The target is a BrnT family toxin from an unclassified Candidatus Melainabacteria.

Target sequence: MFYHEFEWDDGNEPKVSIRASLEEVESAFYDRKKKTLRTYFNRYEMYARTGSGRYLFVVYQRKAGGIIRVISVRNMTRNNKRYYRRK

Starting antibody, HC then LC, each chain numbered sequentially from its own first residue: VH: EVQLVESGAEVKKPGSSVKVSCMASGGTYRSLGASWVRQAPGQGLEWMGGIILKLGTANYAQKFQGRVTITADASTSTVYMELSSLRSEDTAVYYCARLVVKGEDPLDGEVTLVWGQGTTVTVSS VL: QSALTQPASLSGSPGQSITISCSGSSSDVDKDSDFSWYQQHPGKAPKLIIYDVNKRASGVSDRLSGSKSGTTASLTISGLQAEDEADYYCSSYGEGFTEVFGGGTKLTVL

Backbone model:
């Protein structure tokens, strides 16, 4: 069994929780069909579905020890969903 | 190891367009993205736009929206920047920069930012 | 709106330390913003020296270090040497491979 570790504090929790619960955002990282792009040294853009089936676009950083710090979350656009579904 | 070679200098008239190329060669790498940055004489660096190569999606600085187009050709490992409706203020050195990763997994490998030598574009009547 | 703000020039003596600041407004940057630093000698392309706020690029001396407090990034150069005389630019990253540059700082070593 494996799991992801997340970093939440007063810098990211308020801006993310407006869009989705923290548990829902964390569930998206377990989507076996997710697509992840690296856009800078330490910055990633993830297209993933939550446990409840929402389509999220998530920007995050990797911290030391593989810890995930979520930067922003929003619903996928139609074009985002098209990319997510691409084989 | 990885080297970027930009196309040669250009002299252009106002109202015309210029297309600068940036070809990557050498070494073993995967290209994640590319950006274009310009520098007018005696001035600082100005980001124009960048492209995520896997998506083919480019984003542009608001100042250049509508005048700049960034594209890529994976078969030749070349990225292009085209700037239209040129003005004398567009006289500058145009740099490409490419983010590359070494290794099997692009999500975990070492990342390096490589710069081209710059392309001088002079806009004069 | 406002770009990243750097002092236009700074100077220091050989052997001393100097710190270059890079401040963004809250509309352009936040506490999760990542910063990079570039060094540019006359006639040359810029060279990445610091990325992810505090990580040195390959081949960069440990005399150079980066840090961040709030929306302000700092580059510190210790043990100043003549070859450190150059222009220095900070930048910050956004979504979709976007970037914004500071105005640059001309560092003189006297």
């Amino acid at each position: 069994m494996f799991y992801h570790e997340f970093e939440w504090d007063d810098g990211n929790e308020p801006k993310v929780s407006i869009r989705a619960s923290l548990e829902e955002v964390e569930s998206a990282f377990y989507d076996r069909k997710k697509k992840t792009l690296r856009t800078y040294f330490n910055r990633y853009e993830m297209y993933a579905r939550t446990g409840s089936g929402r389509y999220l676009f998530v920007v995050y950083q990797r911290k030391a020890g593989g810890i995930i710090r979520v930067i922003s979350v929003r619903n996928m656009t139609r074009n985002n969903k098209r990319y997510y579904r691409r084989k | 190891e990885v080297q970027l070679v930009e196309s040669g200098a250009e002299v252009k008239k106002p109202g015309s367009s210029v297309k600068v190329s940036c070809m990557a060669s050498g070494g073993t790498y995967r290209s994640l993205g590319a950006s274009w940055v310009r520098q007018a004489p005696g001035q600082g660096l100005e980001w124009m736009g960048g492209i995520i190569l896997k998506l083919g999606t480019a984003n542009y600085a608001q100042k250049f929206q509508g005048r700049v187009t960034i594209t890529a050709d994976a078969s030749t490992s070349t990225v292009y920047m085209e700037l239209s409706s040129l003005r004398s203020e567009d006289t500058a050195v145009y740099y490409c920069a490419r983010l590359v990763v070494k290794g099997e997994d692009p999500l975990d490998g070492e990342v390096t930012l490589v710069w081209g030598q710059g392309t001088t574009v002079t806009v004069s009547s | 709106q406002s770009a990243l703000t750097q002092p236009a020039s700074l100077s220091g003596s050989p052997g001393q330390s100097i710190t270059i600041s890079c401040s963004g407004s809250s509309s352009d940057v936040d506490k999760d913003s990542d910063f990079s630093w570039y060094q540019q000698h006359p006639g040359k392309a810029p060279k990445l020296i610091i990325y992810d706020v505090n990580k040195r690029a390959s081949g960069v001396s440990d005399r150079l270090s980066g840090s961040k407090s709030g929306t302000t990034a700092s580059l510190t150069i210790s043990g100043l040497q003549a070859e450190d005389e150059a222009d220095y630019y900070c930048s910050s990253y956004g979504e979709g491979f976007t970037e914004v540059f500071g105005g640059g700082t001309k560092l003189t070593v006297l």

Everything reported here, structures and outcomes alike, is computed by a structure prediction model; no one has measured binding for these designs.

## Trial 1: HC L107E

Q: The reference is the starting design. In CDR-H3, HC L107 lies against target T36 and Y44, and its backbone hydrogen-bonds to target R38 and Y44. What does the mutation L107E do?

A: Predicted affinity is lower. E107 keeps a backbone hydrogen bond to target Y44 and gains one to R62, but the one to R38 and the side-chain packing are gone. Probably a charged side chain cannot replace leucine's greasy contact here.

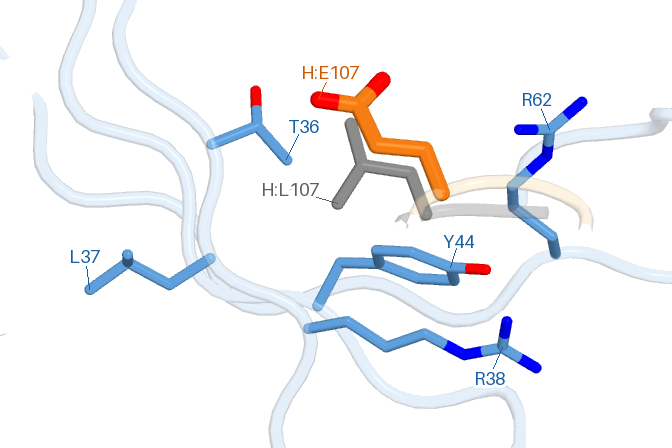
Close-up of HC L107E, with the old side chain in gray, the new one in orange and target residues T36, L37, R38, Y44 and R62 in blue. These views use one predicted model apiece and draw its polar contacts as dashes; the text counts only contacts that most of the models share.

## Trial 2: HC K54R with LC Y51D

Q: Two mutations arrive together. HC K54, in CDR-H2, rests on target L37; LC Y51, a framework residue, rests on target F41. How does the pair K54R and Y51D fare against the same reference?

A: It is computed to be strongly unfavorable. The model does not settle on a reliable placement for either new residue, so there are no new contacts to interpret. K54R preserves the positive charge, whereas Y51D swaps an aromatic ring for an acid beside a phenylalanine, which may be the harsher change. The pair alone cannot prove that.

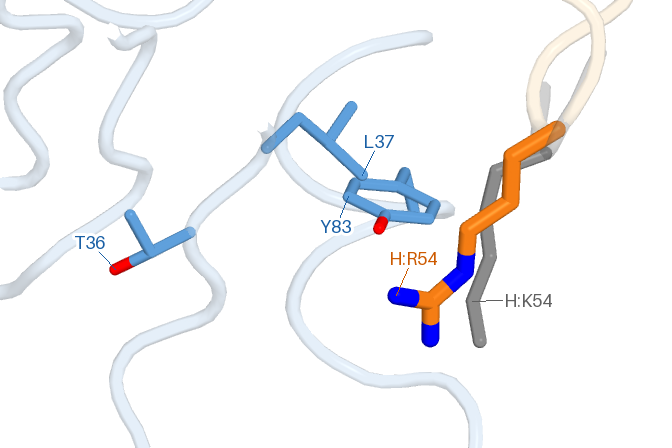
Close-up of HC K54R, with target residues T36, L37 and Y83.

## Trial 3: HC L32K

Q: HC L32, in CDR-H1, packs against target R38. The reference is still the starting design. What follows from L32K?

A: The drop in predicted affinity is large. K32 hardly reaches R38, most likely because two positive charges repel. Changes appear elsewhere too: HC P106 loses its backbone hydrogen bond to target R38, and LC D30 loses its salt bridge with target K15. New contacts from HC I52 to target T39 and from LC Y93 to target R43 do not make up for this in the prediction.

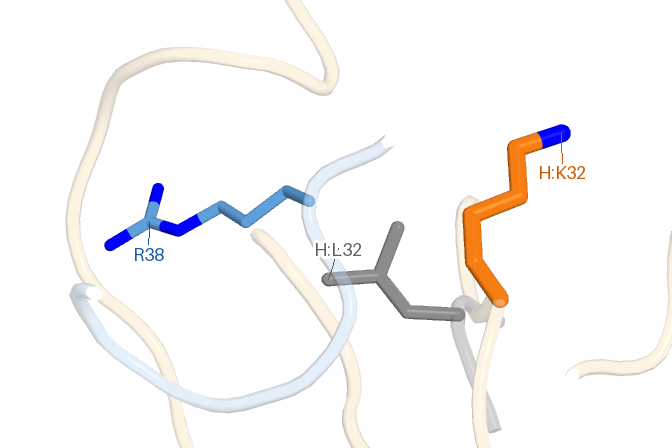
Close-up of HC L32K, with target residue R38.

## Trial 4: HC T28K with HC P106D

Q: HC T28, in CDR-H1, has no lasting contact with the target. HC P106, in CDR-H3, offers a backbone hydrogen bond to target R38. What happens when T28K and P106D are made together?

A: The pair is computed to be favorable and becomes the new reference. K28 still makes no lasting contact, and D106 keeps the same backbone bond. The one gain is HC I52 settling against target T39. These contacts hardly explain the result; an acid near a target rich in arginine and lysine may help at a distance, but the trial does not separate the two mutations.

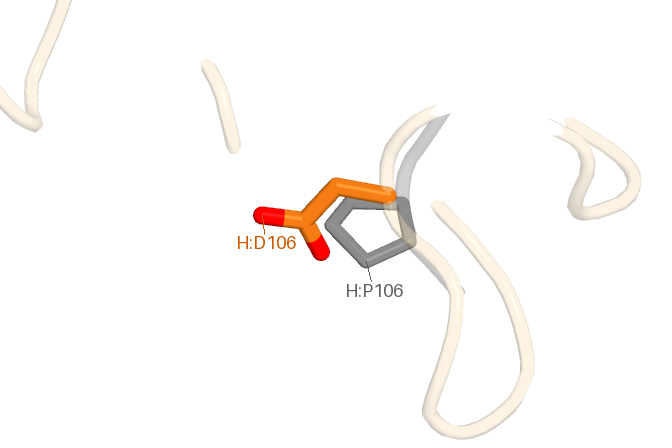
Close-up of HC P106D, where no target residue is close enough to be drawn.

## Trial 5: HC K54Y with HC L99F

Q: In the reference, HC K54 lies on target L37, and HC L99, in CDR-H3, lies on target Y40 and F41. Both now become aromatic, as K54Y and L99F. Is the interface better for it?

A: No, predicted affinity is lower, even though Y54 touches both L37 and Y83 and F99 keeps Y40 and F41. HC I52 loses target T39, while LC F97 and T98 gain backbone hydrogen bonds to target Y40. The local contacts do not account for the loss. Added bulk may disturb the fit, but neither mutation can be blamed alone.

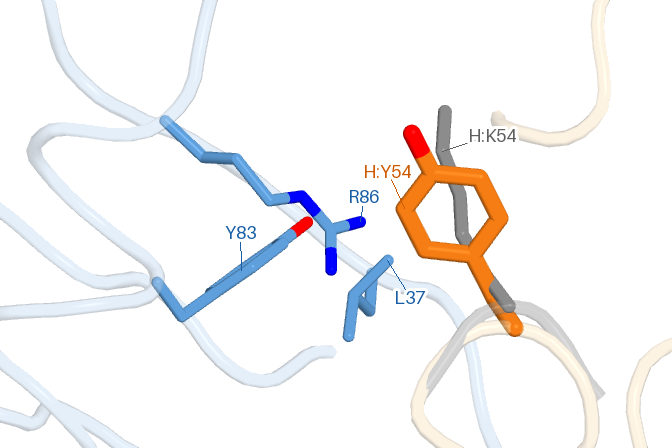
Close-up of HC K54Y, with target residues L37, Y83 and R86.

## Trial 6: LC V29I

Q: LC V29 sits in CDR-L1 without a lasting target contact. The mutation V29I adds a single carbon. Can that matter?

A: In the prediction it does: V29I is computed to be favorable, and it joins the reference. I29 makes no lasting target contact either, and LC D52 even stops packing on target N42. The contacts therefore offer no explanation. Perhaps the slightly larger side chain steadies the loop from within.

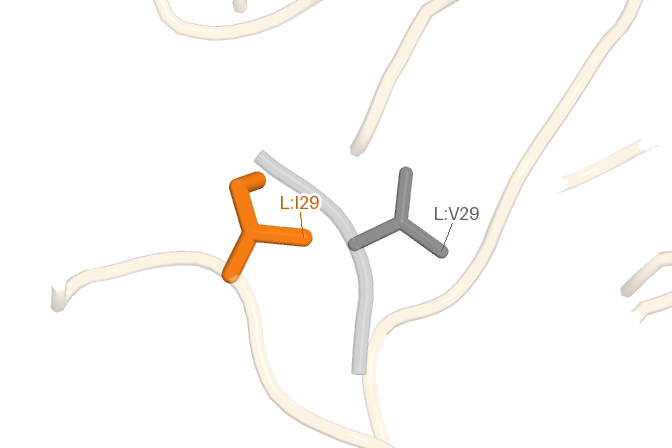
Close-up of LC V29I, where no target residue is close enough to be drawn.

## Trial 7: HC V111W

Q: HC V111, in CDR-H3, packs against target R38 and F41. What does a much larger aromatic side chain do there, with V111W?

A: Predicted affinity is essentially unchanged, so the reference stays as it was. W111 holds on to F41 but lets go of R38. Around it, LC Y93 gains target R43 and LC F97 gains Y40, while HC I52 loses T39, LC D32 loses I71 and LC S36 loses its hydrogen bond to Y40. Gains and losses may simply balance.

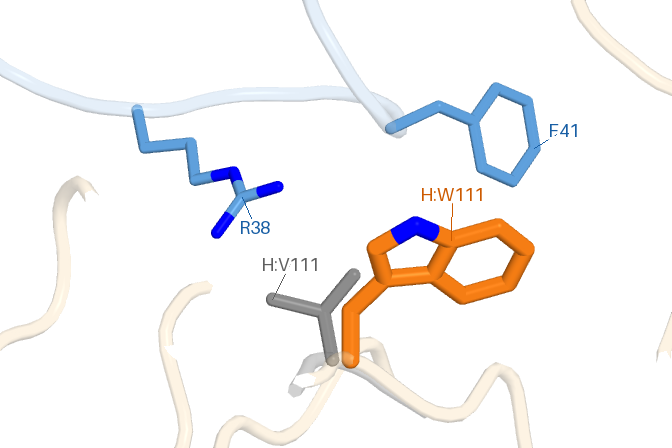
Close-up of HC V111W, with target residues R38 and F41.

## Trial 8: LC S36F

Q: LC S36, in CDR-L1, hydrogen-bonds to target Y40. How does the reference respond to S36F?

A: It responds with lower predicted affinity. F36 does pack against target Y40 and F41, and LC Y38 picks up a hydrogen bond to Y40, yet LC E95 loses its contact with target F57. A likely reason is size: a bulky ring now occupies a place that suited a small residue.

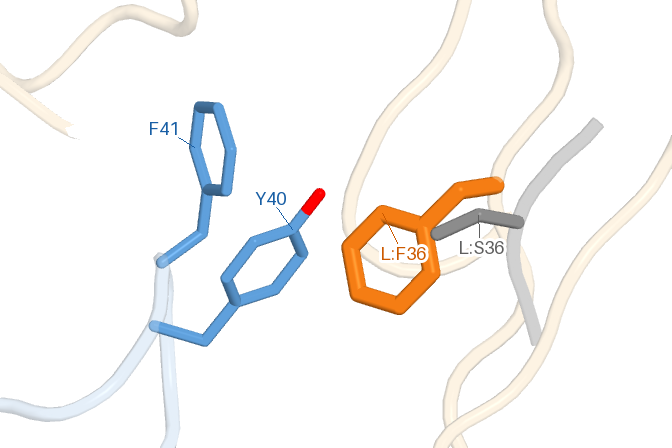
Close-up of LC S36F, with target residues Y40 and F41.

## Trial 9: HC G109W with LC S36I

Q: HC G109, in CDR-H3, gives a backbone hydrogen bond to target R38, and LC S36 again starts with its hydrogen bond to target Y40. What is the effect of G109W and S36I together?

A: The pair is computed to be far worse than the reference. W109 retains the backbone bond, and I36 packs on Y40 and F41, so new contact is not what is missing. HC I52 does lose target T39. Two small residues have become large ones, and crowding is a reasonable inference, though its source could be either position or both.

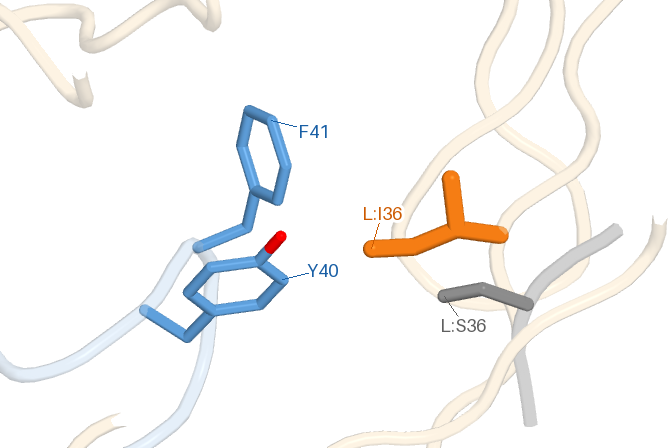
Close-up of LC S36I, with target residues Y40 and F41.

## Trial 10: HC I52N with LC G96S

Q: HC I52, in CDR-H2, packs on target T39. LC G96, in CDR-L3, hydrogen-bonds through its backbone to target E45. What do I52N and G96S do as a pair?

A: Predicted affinity is higher, and both mutations enter the reference. N52 has only marginal contact with target L37 and T39. S96 keeps the backbone bond and adds a second hydrogen bond to E45, a plausible source of the gain since serine brings a hydroxyl that glycine lacks. LC S36 loses its hydrogen bond to target Y40 here, so that bond seems dispensable. The pair remains unseparated.

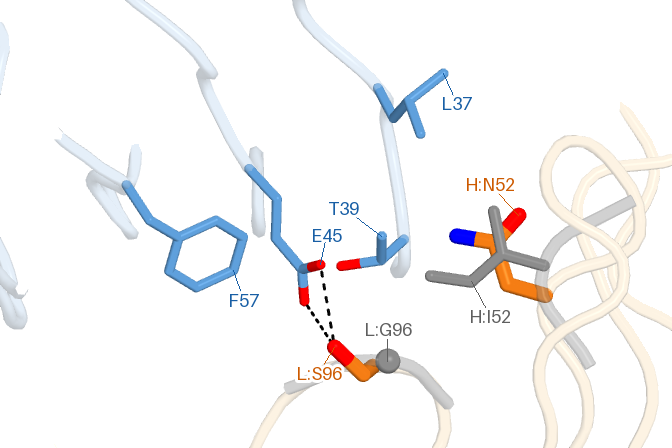
Close-up of LC G96S and HC I52N, with target residues L37, T39, E45 and F57.

## Trial 11: LC Y93W

Q: In the reference, LC Y93, in CDR-L3, hydrogen-bonds to both the backbone and the side chain of target T39 and packs on T39, Y40 and R43. What does Y93W change?

A: The mutation is computed to be unfavorable. W93 contacts only target Y40, by packing and a hydrogen bond. Tryptophan is aromatic too, but it lacks tyrosine's hydroxyl, which probably matters beside T39.

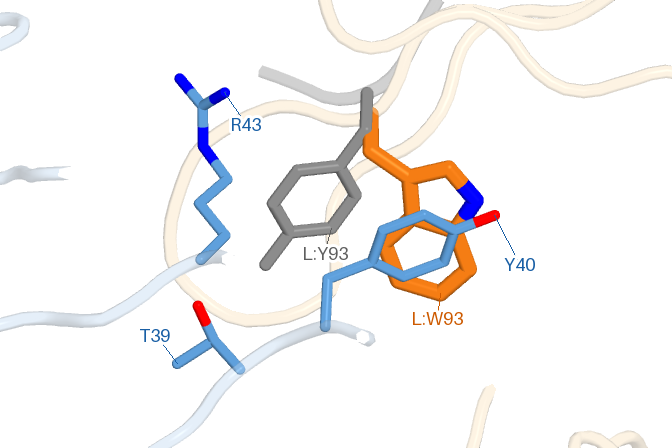
Close-up of LC Y93W, with target residues T39, Y40 and R43.

## Trial 12: LC S33G with LC Y51D

Q: LC S33, in CDR-L1, makes slight contact with target R43, while LC Y51 packs on target F41. Y51D returns, this time beside S33G. Where does predicted affinity go?

A: Down. G33 touches R43 as lightly as before, and D51 still lies near F41. An acid is a poorer partner than an aromatic ring for phenylalanine, which would fit both pairs containing Y51D, but neither trial isolates it.

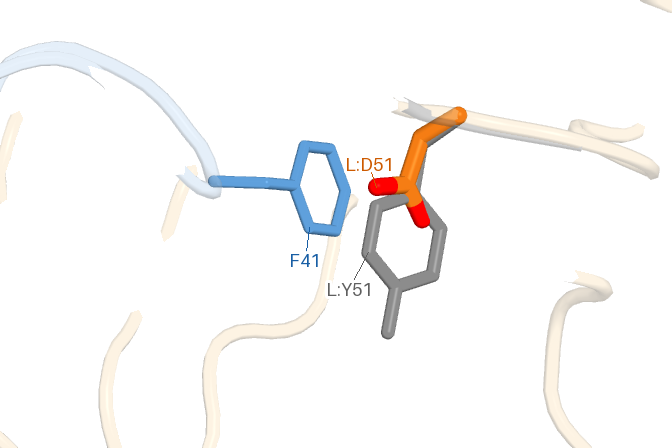
Close-up of LC Y51D, with target residue F41.

## Trial 13: HC L113I with LC D30S

Q: HC L113, in CDR-H3, packs on target F41, and LC D30, in CDR-L1, forms a salt bridge with target K15. What comes of L113I and D30S?

A: Together they lower predicted affinity. I113 touches Y40 as well as F41, but S30 has no lasting contact, and LC K31 also loses its salt bridge with target D10. LC D34 gains one with target R43. Losing the D30 charge pair is the likelier cause, though the pairing leaves doubt.

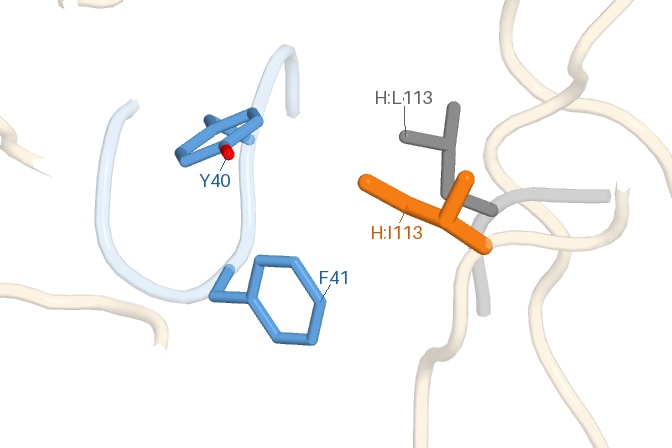
Close-up of HC L113I, with target residues Y40 and F41.

## Trial 14: HC L99I with LC E95G

Q: HC L99 packs on target Y40 and F41; LC E95, in CDR-L3, forms a salt bridge with target R74. What do L99I and E95G do to the reference?

A: The result is unfavorable by computation. I99 keeps Y40 but loses F41, and G95 has only a faint contact with target E45. Glycine cannot carry the charge that pairs with R74, a probable part of the cost, with the share of L99I unknown.

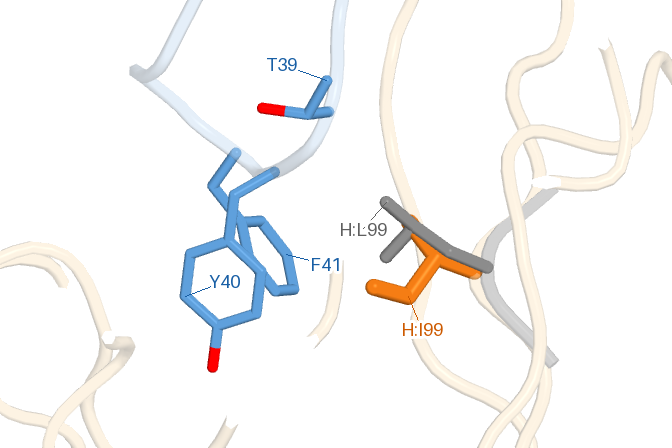
Close-up of HC L99I, with target residues T39, Y40 and F41.

## Trial 15: HC L32G with LC Y93H

Q: HC L32 packs on target R38, and LC Y93 has its hydrogen bonds and packing around target T39, Y40 and R43. How do L32G and Y93H score together against the reference?

A: Predicted affinity is lower. G32 only grazes target L37, and H93 keeps just its packing on Y40. Both replacements are smaller and give up contact, which probably contributes, but their effects cannot be divided.

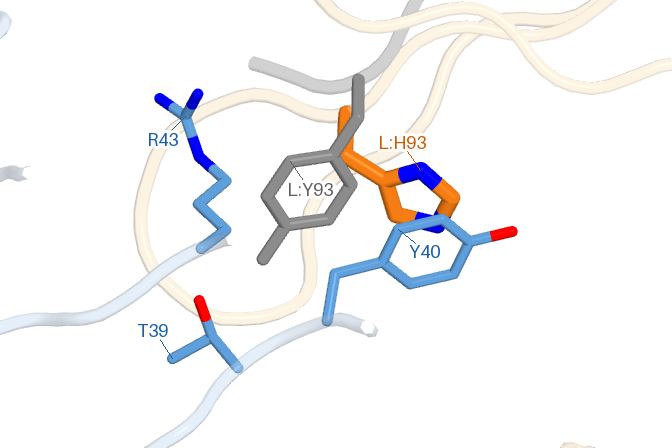
Close-up of LC Y93H, with target residues T39, Y40 and R43.

## The final design

The overall best is the reference set in trial 10. It carries HC T28K, HC I52N, HC P106D, LC V29I and LC G96S, and its predicted affinity is far higher than that of the starting design.

Final design, HC then LC: VH: EVQLVESGAEVKKPGSSVKVSCMASGGKYRSLGASWVRQAPGQGLEWMGGINLKLGTANYAQKFQGRVTITADASTSTVYMELSSLRSEDTAVYYCARLVVKGEDDLDGEVTLVWGQGTTVTVSS VL: QSALTQPASLSGSPGQSITISCSGSSSDIDKDSDFSWYQQHPGKAPKLIIYDVNKRASGVSDRLSGSKSGTTASLTISGLQAEDEADYYCSSYGESFTEVFGGGTKLTVL

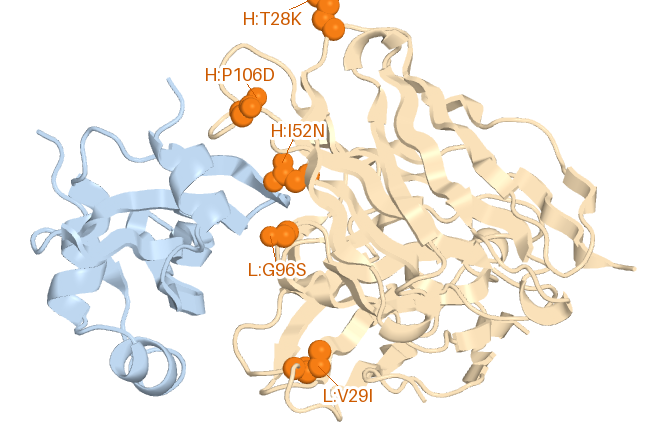
The whole final complex, target in pale blue and binder in pale orange, with the side chains that differ from the start shown as orange spheres.

## What this target wants from a binder

The predictions favor greasy side chains on the heavy chain where it meets the target's T36–Y44 stretch. Leucine at HC 32 and HC 107 has the clearest support, since a charged replacement at either one is unfavorable by itself. Leucine at HC 99 and lysine at HC 54 look worth keeping, but their replacements were only tried in pairs. HC 111 is more tolerant, accepting valine or tryptophan about equally.

On the light chain, tyrosine at LC 93 suits target T39, Y40 and R43, and even tryptophan is a poorer substitute. LC 36 favors a small residue. LC 51 probably favors an aromatic one against target F41. Serine at LC 96 is a sensible partner for target E45, though it arrived alongside HC I52N.

The target also presents many positive charges, and acids answer them: HC D108 with R62, LC D30 with K15, LC D32 with K15 and R69, and LC E95 with R74. Removing D30 or E95 coincides with lower predicted affinity, each time with a second mutation present; D108 and D32 were never changed.

What to avoid, then, is a positive charge facing R38, an acid in place of leucine at HC 107, and bulk at LC 36. New contacts alone are a weak guide: several mutations gain them and still lose predicted affinity, while V29I helps without touching the target.